Client: The target is a DNA-binding protein from Pseudomonadota, possibly just one domain of it: MLASDTTYQPLPMHLSAQTHYQAELDAGRFCIQRCPQCQNHVFTPRELCPHCGAGGLRWVRASGLGTVYSTSTIARKQDAGGNYNVALIDLDEGVRMMSRVEGLAPEGVAIGLRVQAHVAQKDGRGLVLFQPAAQGGAA

The starting binder is a nanobody, numbered sequentially along its chain: EVQLVESGGGLVQPGRSLTLSCAASGFTVSNYIMGWYRQAPGKQRELVAAIHGEGTLYADSVKGRFTISRDNAKNSIYLQMNSLRPEDTALYYCAADTGSIRGSDYWGQGTQVTVSS

Co-folded model of the target and the binder:
């Protein structure tokens, strides 16, 4: 699976890094930043590379593949949707983000689980959610 | 220069409470995944709690007893530790995720919590 941007078109107006990230999510695209100087990926969205200090961070499509680094089950009333997961996910690009893993019981989300992102819509806004990745490529 | 300074550790009896504080400088805590980690002698460092935006996450061993919080005006995070147990004895670190797993996170020096009769 490719981790690099292949068909990305930036928004037409310069926006703050956080606003740009959210606008891409609202449009159904999960994007992260990459530093043009040191080549590290960057998340959360910001104006300067935290590794080398360079500006001009570039937006690229994220692969969405990652591994659960840490996980917790959050209690919630059944009529509000029941318990749900919160996790820290290490993306294959080398950045960490907080999100939720769905598609299995929240208590069944384990450290080391391979996951795939998708962009969901909630209350008119895009957000990144994860689900278990398909098991290896064997058919 | 980035600094994280923990405080609030100490010796306490089982069942008591303690609040750890972490004051950050050189960056804005709300822009980072902030976390508390702990390391007991002879054990690997483990994540205790993390906060980013409105999301929080807790290790199973502390869930329901510990609460992480953030005060953006003071550029600080806190760990409220209730119902302390001897197994909570550890050196507690504040950490900020730098946005890359390959890079080093920012870490404080740590504050010792000892829970003993």
């Amino acid at each position: 699976m490719l981790a690099s941007d292949t068909t990305y078109q930036p928004l037409p107006m310069h926006l703050s890094a956080q606003t740009h990230y959210q606008a891409e999510l609202d449009a159904g695209r999960f994007c992260i930043q990459r530093c043009p100087q040191c080549q590290n990926h960057v998340f959360t969205p910001r104006e300067l590379c935290p590794h080398c200090g360079a500006g001009g961070l570039r937006w690229v499509r994220a692969s969405g593949l990652g591994t659960v680094y840490s996980t917790s089950t959050i209690a919630r009333k059944q009529d509000a949707g029941g318990n749900y997961n919160v996790a820290l996910i290490d993306l294959d690009e080398g950045v960490r983000m907080m999100s939720r893993v769905e598609g299995l019981a929240p208590e069944g989300v384990a450290i080391g689980l391979r996951v795939q992102a998708h962009v969901a819509q909630k209350d008119g806004r895009g957000l990144v959610l994860f689900q278990p990745a398909a098991q290896g490529g064997a058919a | 220069e980035v600094q994280l300074v923990e405080s609030g550790g100490g010796l306490v009896q089982p069942g008591r409470s303690l609040t750890l504080s972490c004051a950050a400088s050189g960056f804005t805590v709300s822009n980072y995944i902030m976390g508390w980690y702990r390391q007991a002698p002879g054990k690997q460092r483990e994540l205790v709690a993390a906060i980013h935006g409105e999301g929080t996450l807790y290790a199973d061993s502390v869930k329901g007893r510990f609460t992480i919080s953030r005060d953006n005006a003071k550029n600080s995070i806190y760990l409220q530790m209730n119902s302390l147990r001897p197994e909570d004895t550890a050196l507690y670190y504040c950490a900020a995720d730098t946005g890359s797993i390959r890079g080093s996170d920012y870490w404080g020096q740590g504050t010792q919590v000892t829970v003993s009769s």

Where do they meet?

Consultant: The binder's CDR2 loop lies against target strands, with Leu57 on Ser70 to Ser72, Val86 and Ala87. In CDR1, Ile33 rests on the target's Leu88, Arg96 and Met97, while CDR3 reaches the target's His51, Asp90, Gly94 and Arg96. All structures and binding effects here are computed, and none has been tested experimentally.

Client: Tell me whether swapping the binder's Tyr32 to Phe affects binding.

Consultant: It doesn't appear to in the predictions. Either ring at this CDR1 position only grazes the target's Arg46, so the hydroxyl seems dispensable. The binder's Ile33 and His52 lose contact with the target's Arg96 and Thr44, respectively, at no evident cost. The starting design remains the current lead.

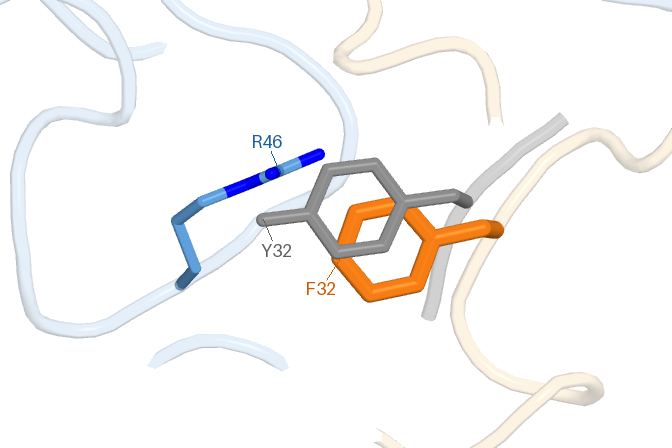
Tyr32 to Phe beside Arg46, with the old side chain gray, the new one orange and the target's residues blue. The close-ups each come from a single predicted structure, whose polar contacts are dashed; some don't hold up in repeat predictions, and the text doesn't count them.

Client: Is the Leu57 to Ala mutant a stronger binder?

Consultant: No, it's predicted to be far weaker. Leucine spans the target strands carrying Ser70 to Ser72, Val86 and Ala87, whereas the mutant has no reliable modelled placement. A lone methyl group probably cannot cover that surface, so leucine stays.

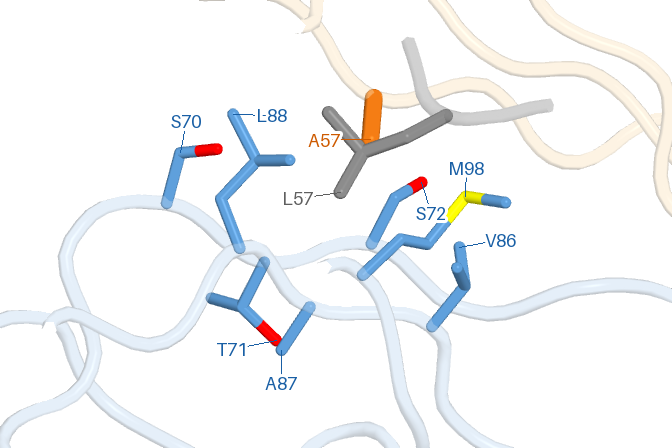
Leu57 to Ala, with target residues including Ser70, Thr71, Ser72, Val86 and Ala87.

Client: What happens to binding in the Gly99 to Ala mutant?

Consultant: It is expected to go down. This CDR3 glycine lightly brushes the target's His41 to Phe43, Arg46, Gly94 and Val95. With alanine, the binding arrangement becomes uncertain. My inference is that the loop needs glycine's small size or backbone freedom here.

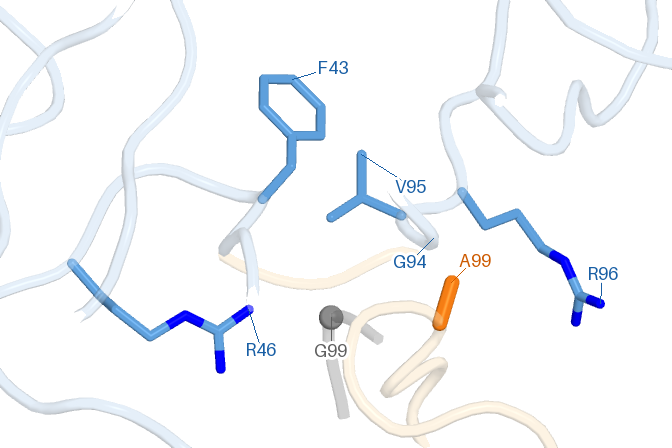
Gly99 to Ala among the target's Phe43, Arg46, Gly94, Val95 and Arg96.

Client: Tell me whether Gly103 to Ser affects binding.

Consultant: It seems to: predicted binding improves. Glycine at this CDR3 position hardly reaches the target's His51, while serine forms a hydrogen bond with it. A small hydroxyl side chain suits a histidine neighbour, which plausibly explains the gain. This mutant becomes the current lead.

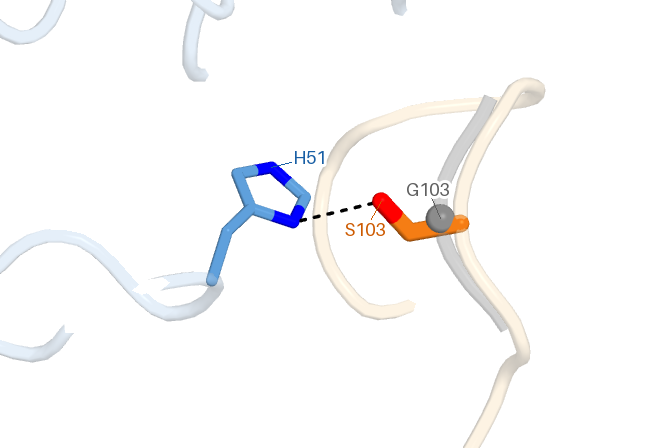
Gly103 to Ser beside the target's His51.

Client: On that background, is the Gly99 to Ile mutant a stronger binder?

Consultant: No, it's modelled as much weaker. Glycine's light touches around the target's Phe43 and Gly94 give way to no consistent contact. The binder also loses Ser103's bond to target His51 and Leu57's packing against target Ser72, suggesting that the added bulk displaces more than its own loop.

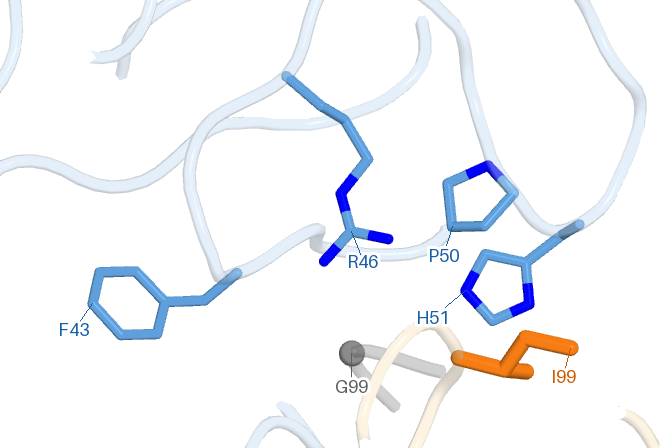
Gly99 to Ile with the target's Phe43, Arg46, Pro50 and His51.

Client: What happens to binding with Arg102 to Thr?

Consultant: It is predicted to fall sharply. This CDR3 arginine donates a hydrogen bond to the backbone of the target's Glu93, and the mutant finds no convincing fit. Threonine may be too short to make that bond, and it also lacks the positive charge.

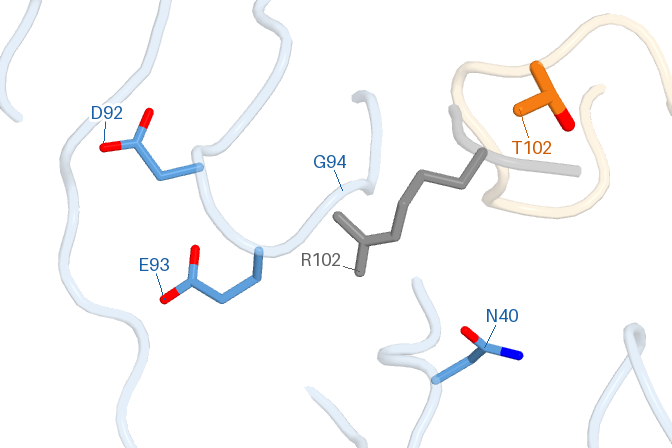
Arg102 to Thr near the target's Asn40, Asp92, Glu93 and Gly94.

Client: Tell me whether Tyr58 to His makes a difference.

Consultant: It doesn't appear to change computed binding. This CDR2 residue bonds to the target's Ser72 through its own backbone, which histidine does too. The neighbouring Leu57 slips off Ser72 without a clear penalty. The current lead keeps tyrosine.

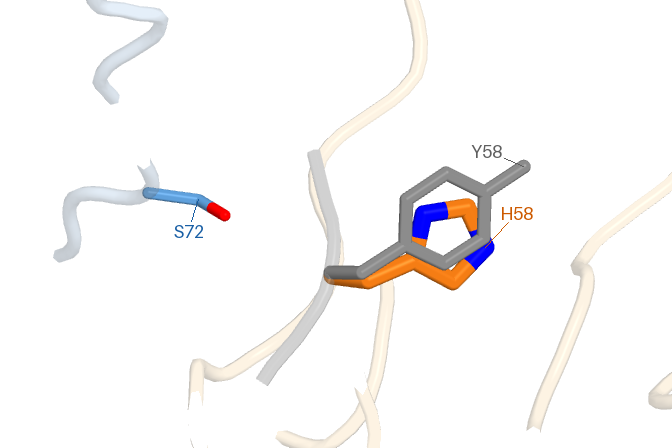
Tyr58 to His beside the target's Ser72.

Client: Is the Gly99 to Val mutant a stronger binder?

Consultant: No, its expected binding is far weaker. Where glycine skims the target's Phe43, Arg46 and Gly94, valine leaves the complex poorly defined. Alanine hurts and both branched side chains hurt more, which fits a shortage of room.

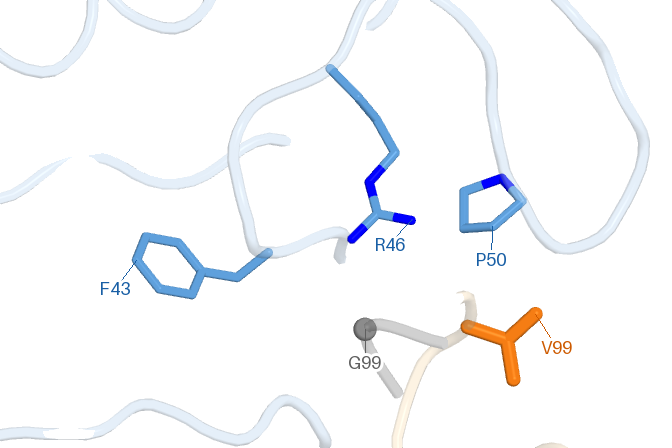
Gly99 to Val with the target's Phe43, Arg46 and Pro50.

Client: What happens to binding in the Arg102 to Asp mutant?

Consultant: It drops steeply in the predictions. Arginine bonds to the target's Glu93 backbone, but with aspartate the binder cannot be placed reliably. As with threonine, lost reach and positive charge may be responsible, and the target's Asp92 and Glu93 could also repel an acid.

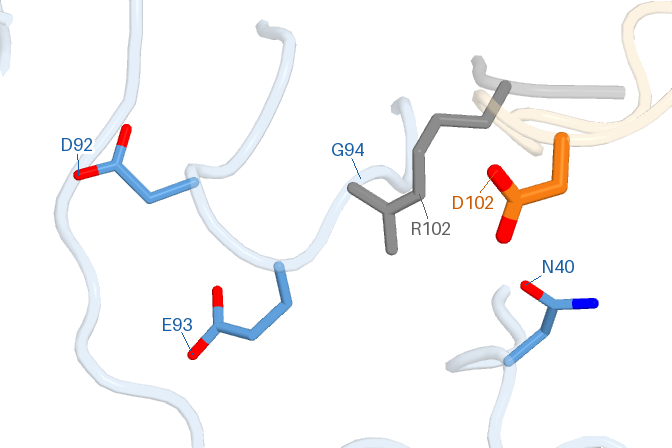
Arg102 to Asp, laid onto the earlier design's pose, near the target's Asn40, Asp92, Glu93 and Gly94.

Client: Tell me whether Gly55 to Leu affects binding.

Consultant: It seems to: modelled binding improves. The CDR2 glycine only brushes the target's Met98, whereas leucine settles against Val86, Met98, Ser99 and Arg100. Covering the greasy valine and methionine is the likely benefit. The current lead now carries Leu55 along with Ser103.

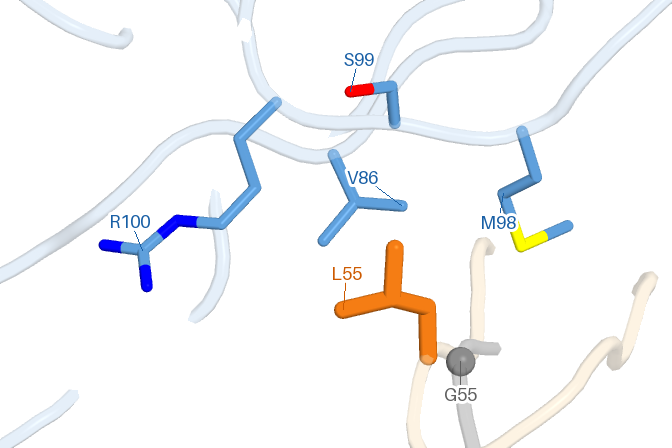
Gly55 to Leu with the target's Val86, Met98, Ser99 and Arg100.

Client: Is the Thr98 to Gln mutant a stronger binder?

Consultant: No, it's predicted to bind about as well. This CDR3 position bonds to the target's Arg46 through its own backbone with either side chain. The binder's Ser103 loses its bond to target His51, so that bond may not be essential. The swap isn't carried forward.

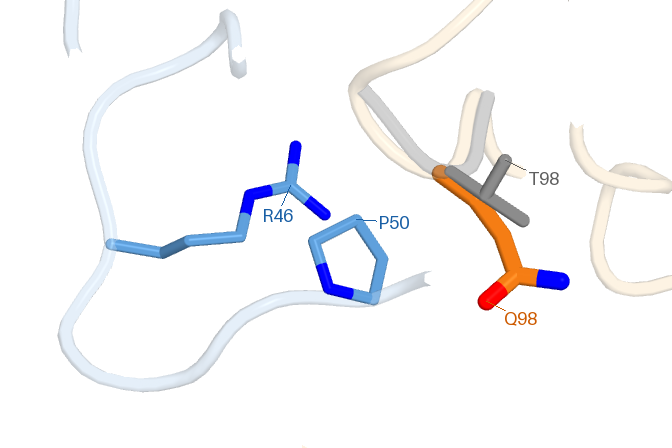
Thr98 to Gln near the target's Arg46 and Pro50.

Client: What happens to binding with Leu55 to Asn?

Consultant: It is expected to go down a long way. Asparagine still touches the target's Val86 and Met98 and gains a hydrogen bond to Arg100, but it loses leucine's packing on Ser99 and Arg100. The new bond apparently cannot repay putting a polar amide on a hydrophobic patch.

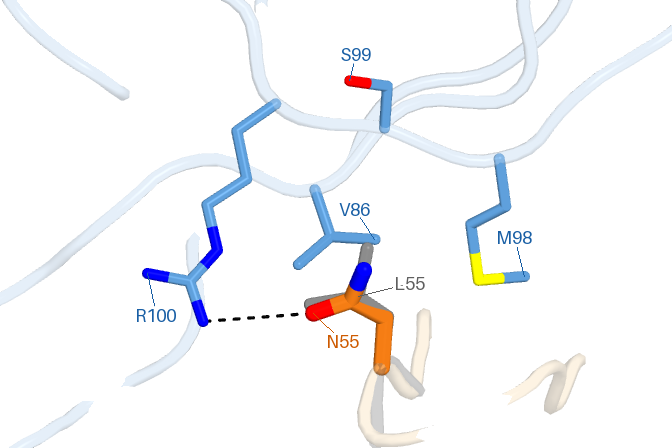
Leu55 to Asn with the target's Val86, Met98, Ser99 and Arg100.

Client: Tell me whether Ile101 to Lys affects binding.

Consultant: It seems to: predicted binding weakens greatly. In the current lead, this CDR3 isoleucine nestles against the target's Asp90, Gly94, Val95 and Arg96 and pairs backbones with Gly94. Lysine merely grazes Gly94, and the binder's Gly99 loses a backbone bond that the current lead makes to target Phe43.

The binder gains a salt bridge from Asp97 to target Arg96 and contacts from Arg102 to target Asn40, but these don't compensate. A flexible, charged chain probably fits this spot poorly.

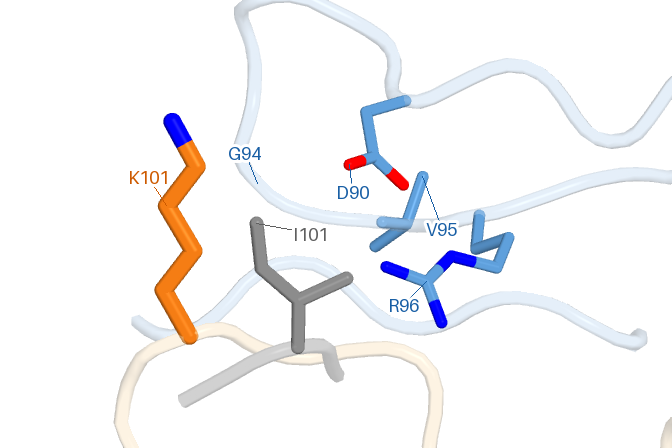
Ile101 to Lys with the target's Asp90, Gly94, Val95 and Arg96.

Client: Is the Thr98 to Ser mutant a stronger binder?

Consultant: Yes, stronger by prediction. Serine drops a methyl group and keeps the same backbone bond to the target's Arg46, so the contacts don't explain the gain. Ser98 joins Leu55 and Ser103 in the current lead.

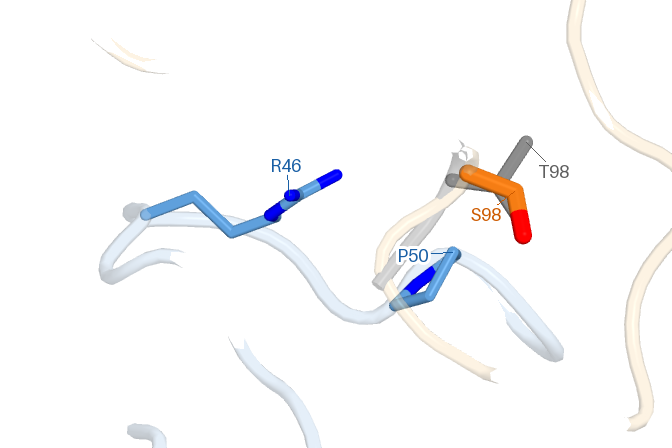
Thr98 to Ser near the target's Arg46 and Pro50.

Client: What happens to binding in the Ile101 to Tyr mutant?

Consultant: Computed binding falls heavily. Yet tyrosine keeps isoleucine's contacts and adds a hydrogen bond to the target's Leu91 backbone, while the binder's Tyr32 gains one to target Arg46. Those contacts don't account for the loss, though the large ring may strain the fit.

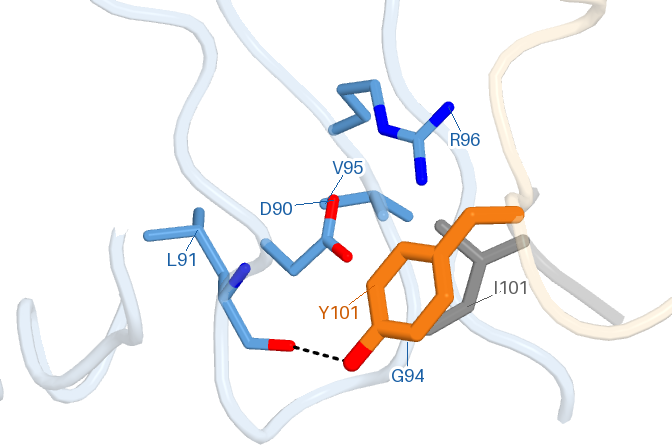
Ile101 to Tyr with the target's Asp90, Leu91, Gly94, Val95 and Arg96.

Client: Tell me whether Asn31 to Ser affects binding.

Consultant: It doesn't appear to, as modelled. This CDR1 position bonds to the target's Thr44 through its own backbone before and after, which probably explains the tolerance. The current lead retains asparagine.

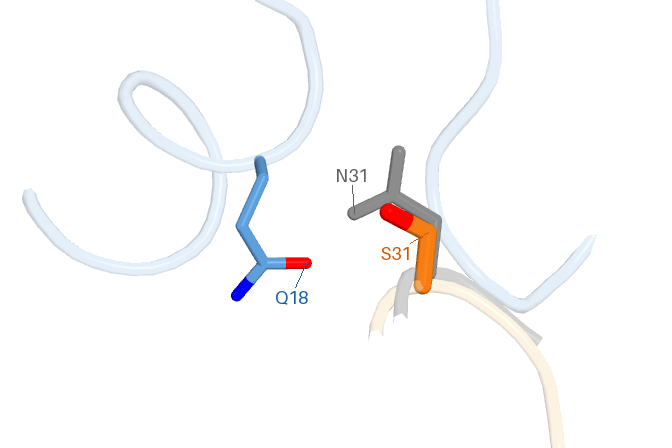
Asn31 to Ser near the target's Gln18.

Client: Is the Ile101 to Gly mutant a stronger binder?

Consultant: No, it's predicted to be much weaker. Glycine gives up isoleucine's packing and backbone bond, leaving faint contact with the target's Gly94 and Arg96. The binder's Tyr32 comes off target Arg46, and its Gly99 loses the bond to target Phe43.

New links form from the binder's Asp97 and Gly99 to target Arg96, and from its Ser98 to target Thr44, so the loop seems to rearrange. Taken with lysine and tyrosine, this suggests a need for a medium-sized hydrophobic side chain.

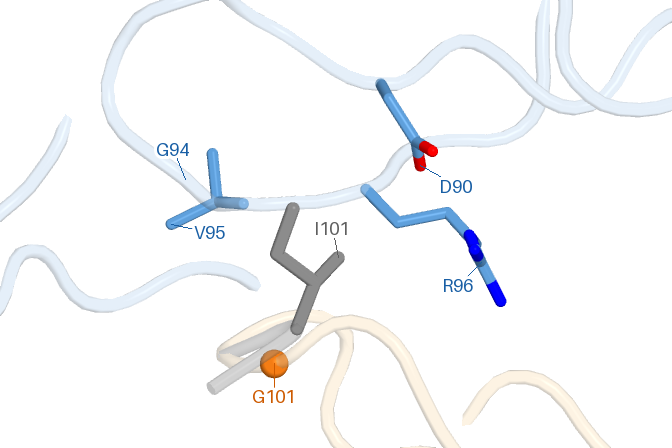
Ile101 to Gly with the target's Asp90, Gly94, Val95 and Arg96.

Client: Which design comes out best overall?

Consultant: The one combining Gly55 to Leu, Thr98 to Ser and Gly103 to Ser. Its interface is modelled with confidence, and it is predicted to bind far better than the start: EVQLVESGGGLVQPGRSLTLSCAASGFTVSNYIMGWYRQAPGKQRELVAAIHGELTLYADSVKGRFTISRDNAKNSIYLQMNSLRPEDTALYYCAADSGSIRSSDYWGQGTQVTVSS

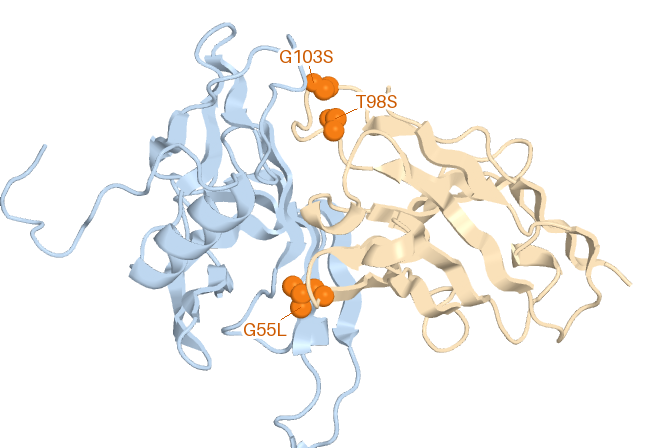
The final complex, with the target pale blue, the binder pale orange and the side chains that differ from the start as orange spheres.

Client: So what does this target want from a binder?

Consultant: The predictions favor medium-sized hydrophobic side chains on the target's strands: Leu55 over Val86 and Met98, Leu57 along Ser70 to Ser72, and Ile101 against Asp90 and Gly94 to Arg96. In the binder's CDR3, they also favor glycine at 99, arginine at 102 near the target's Glu93, and serine at 98 and 103, the latter facing target His51. Binder positions 31 and 58, which bond through their backbones, each tolerate the swap tried, as does 32.

They disfavor added bulk at binder position 99, trimming Leu57, a polar amide at 55, a short or acidic residue at 102, and lysine, tyrosine or glycine at 101. At 55 and 101, extra hydrogen bonds don't make up for losing a well-fitted hydrophobic side chain.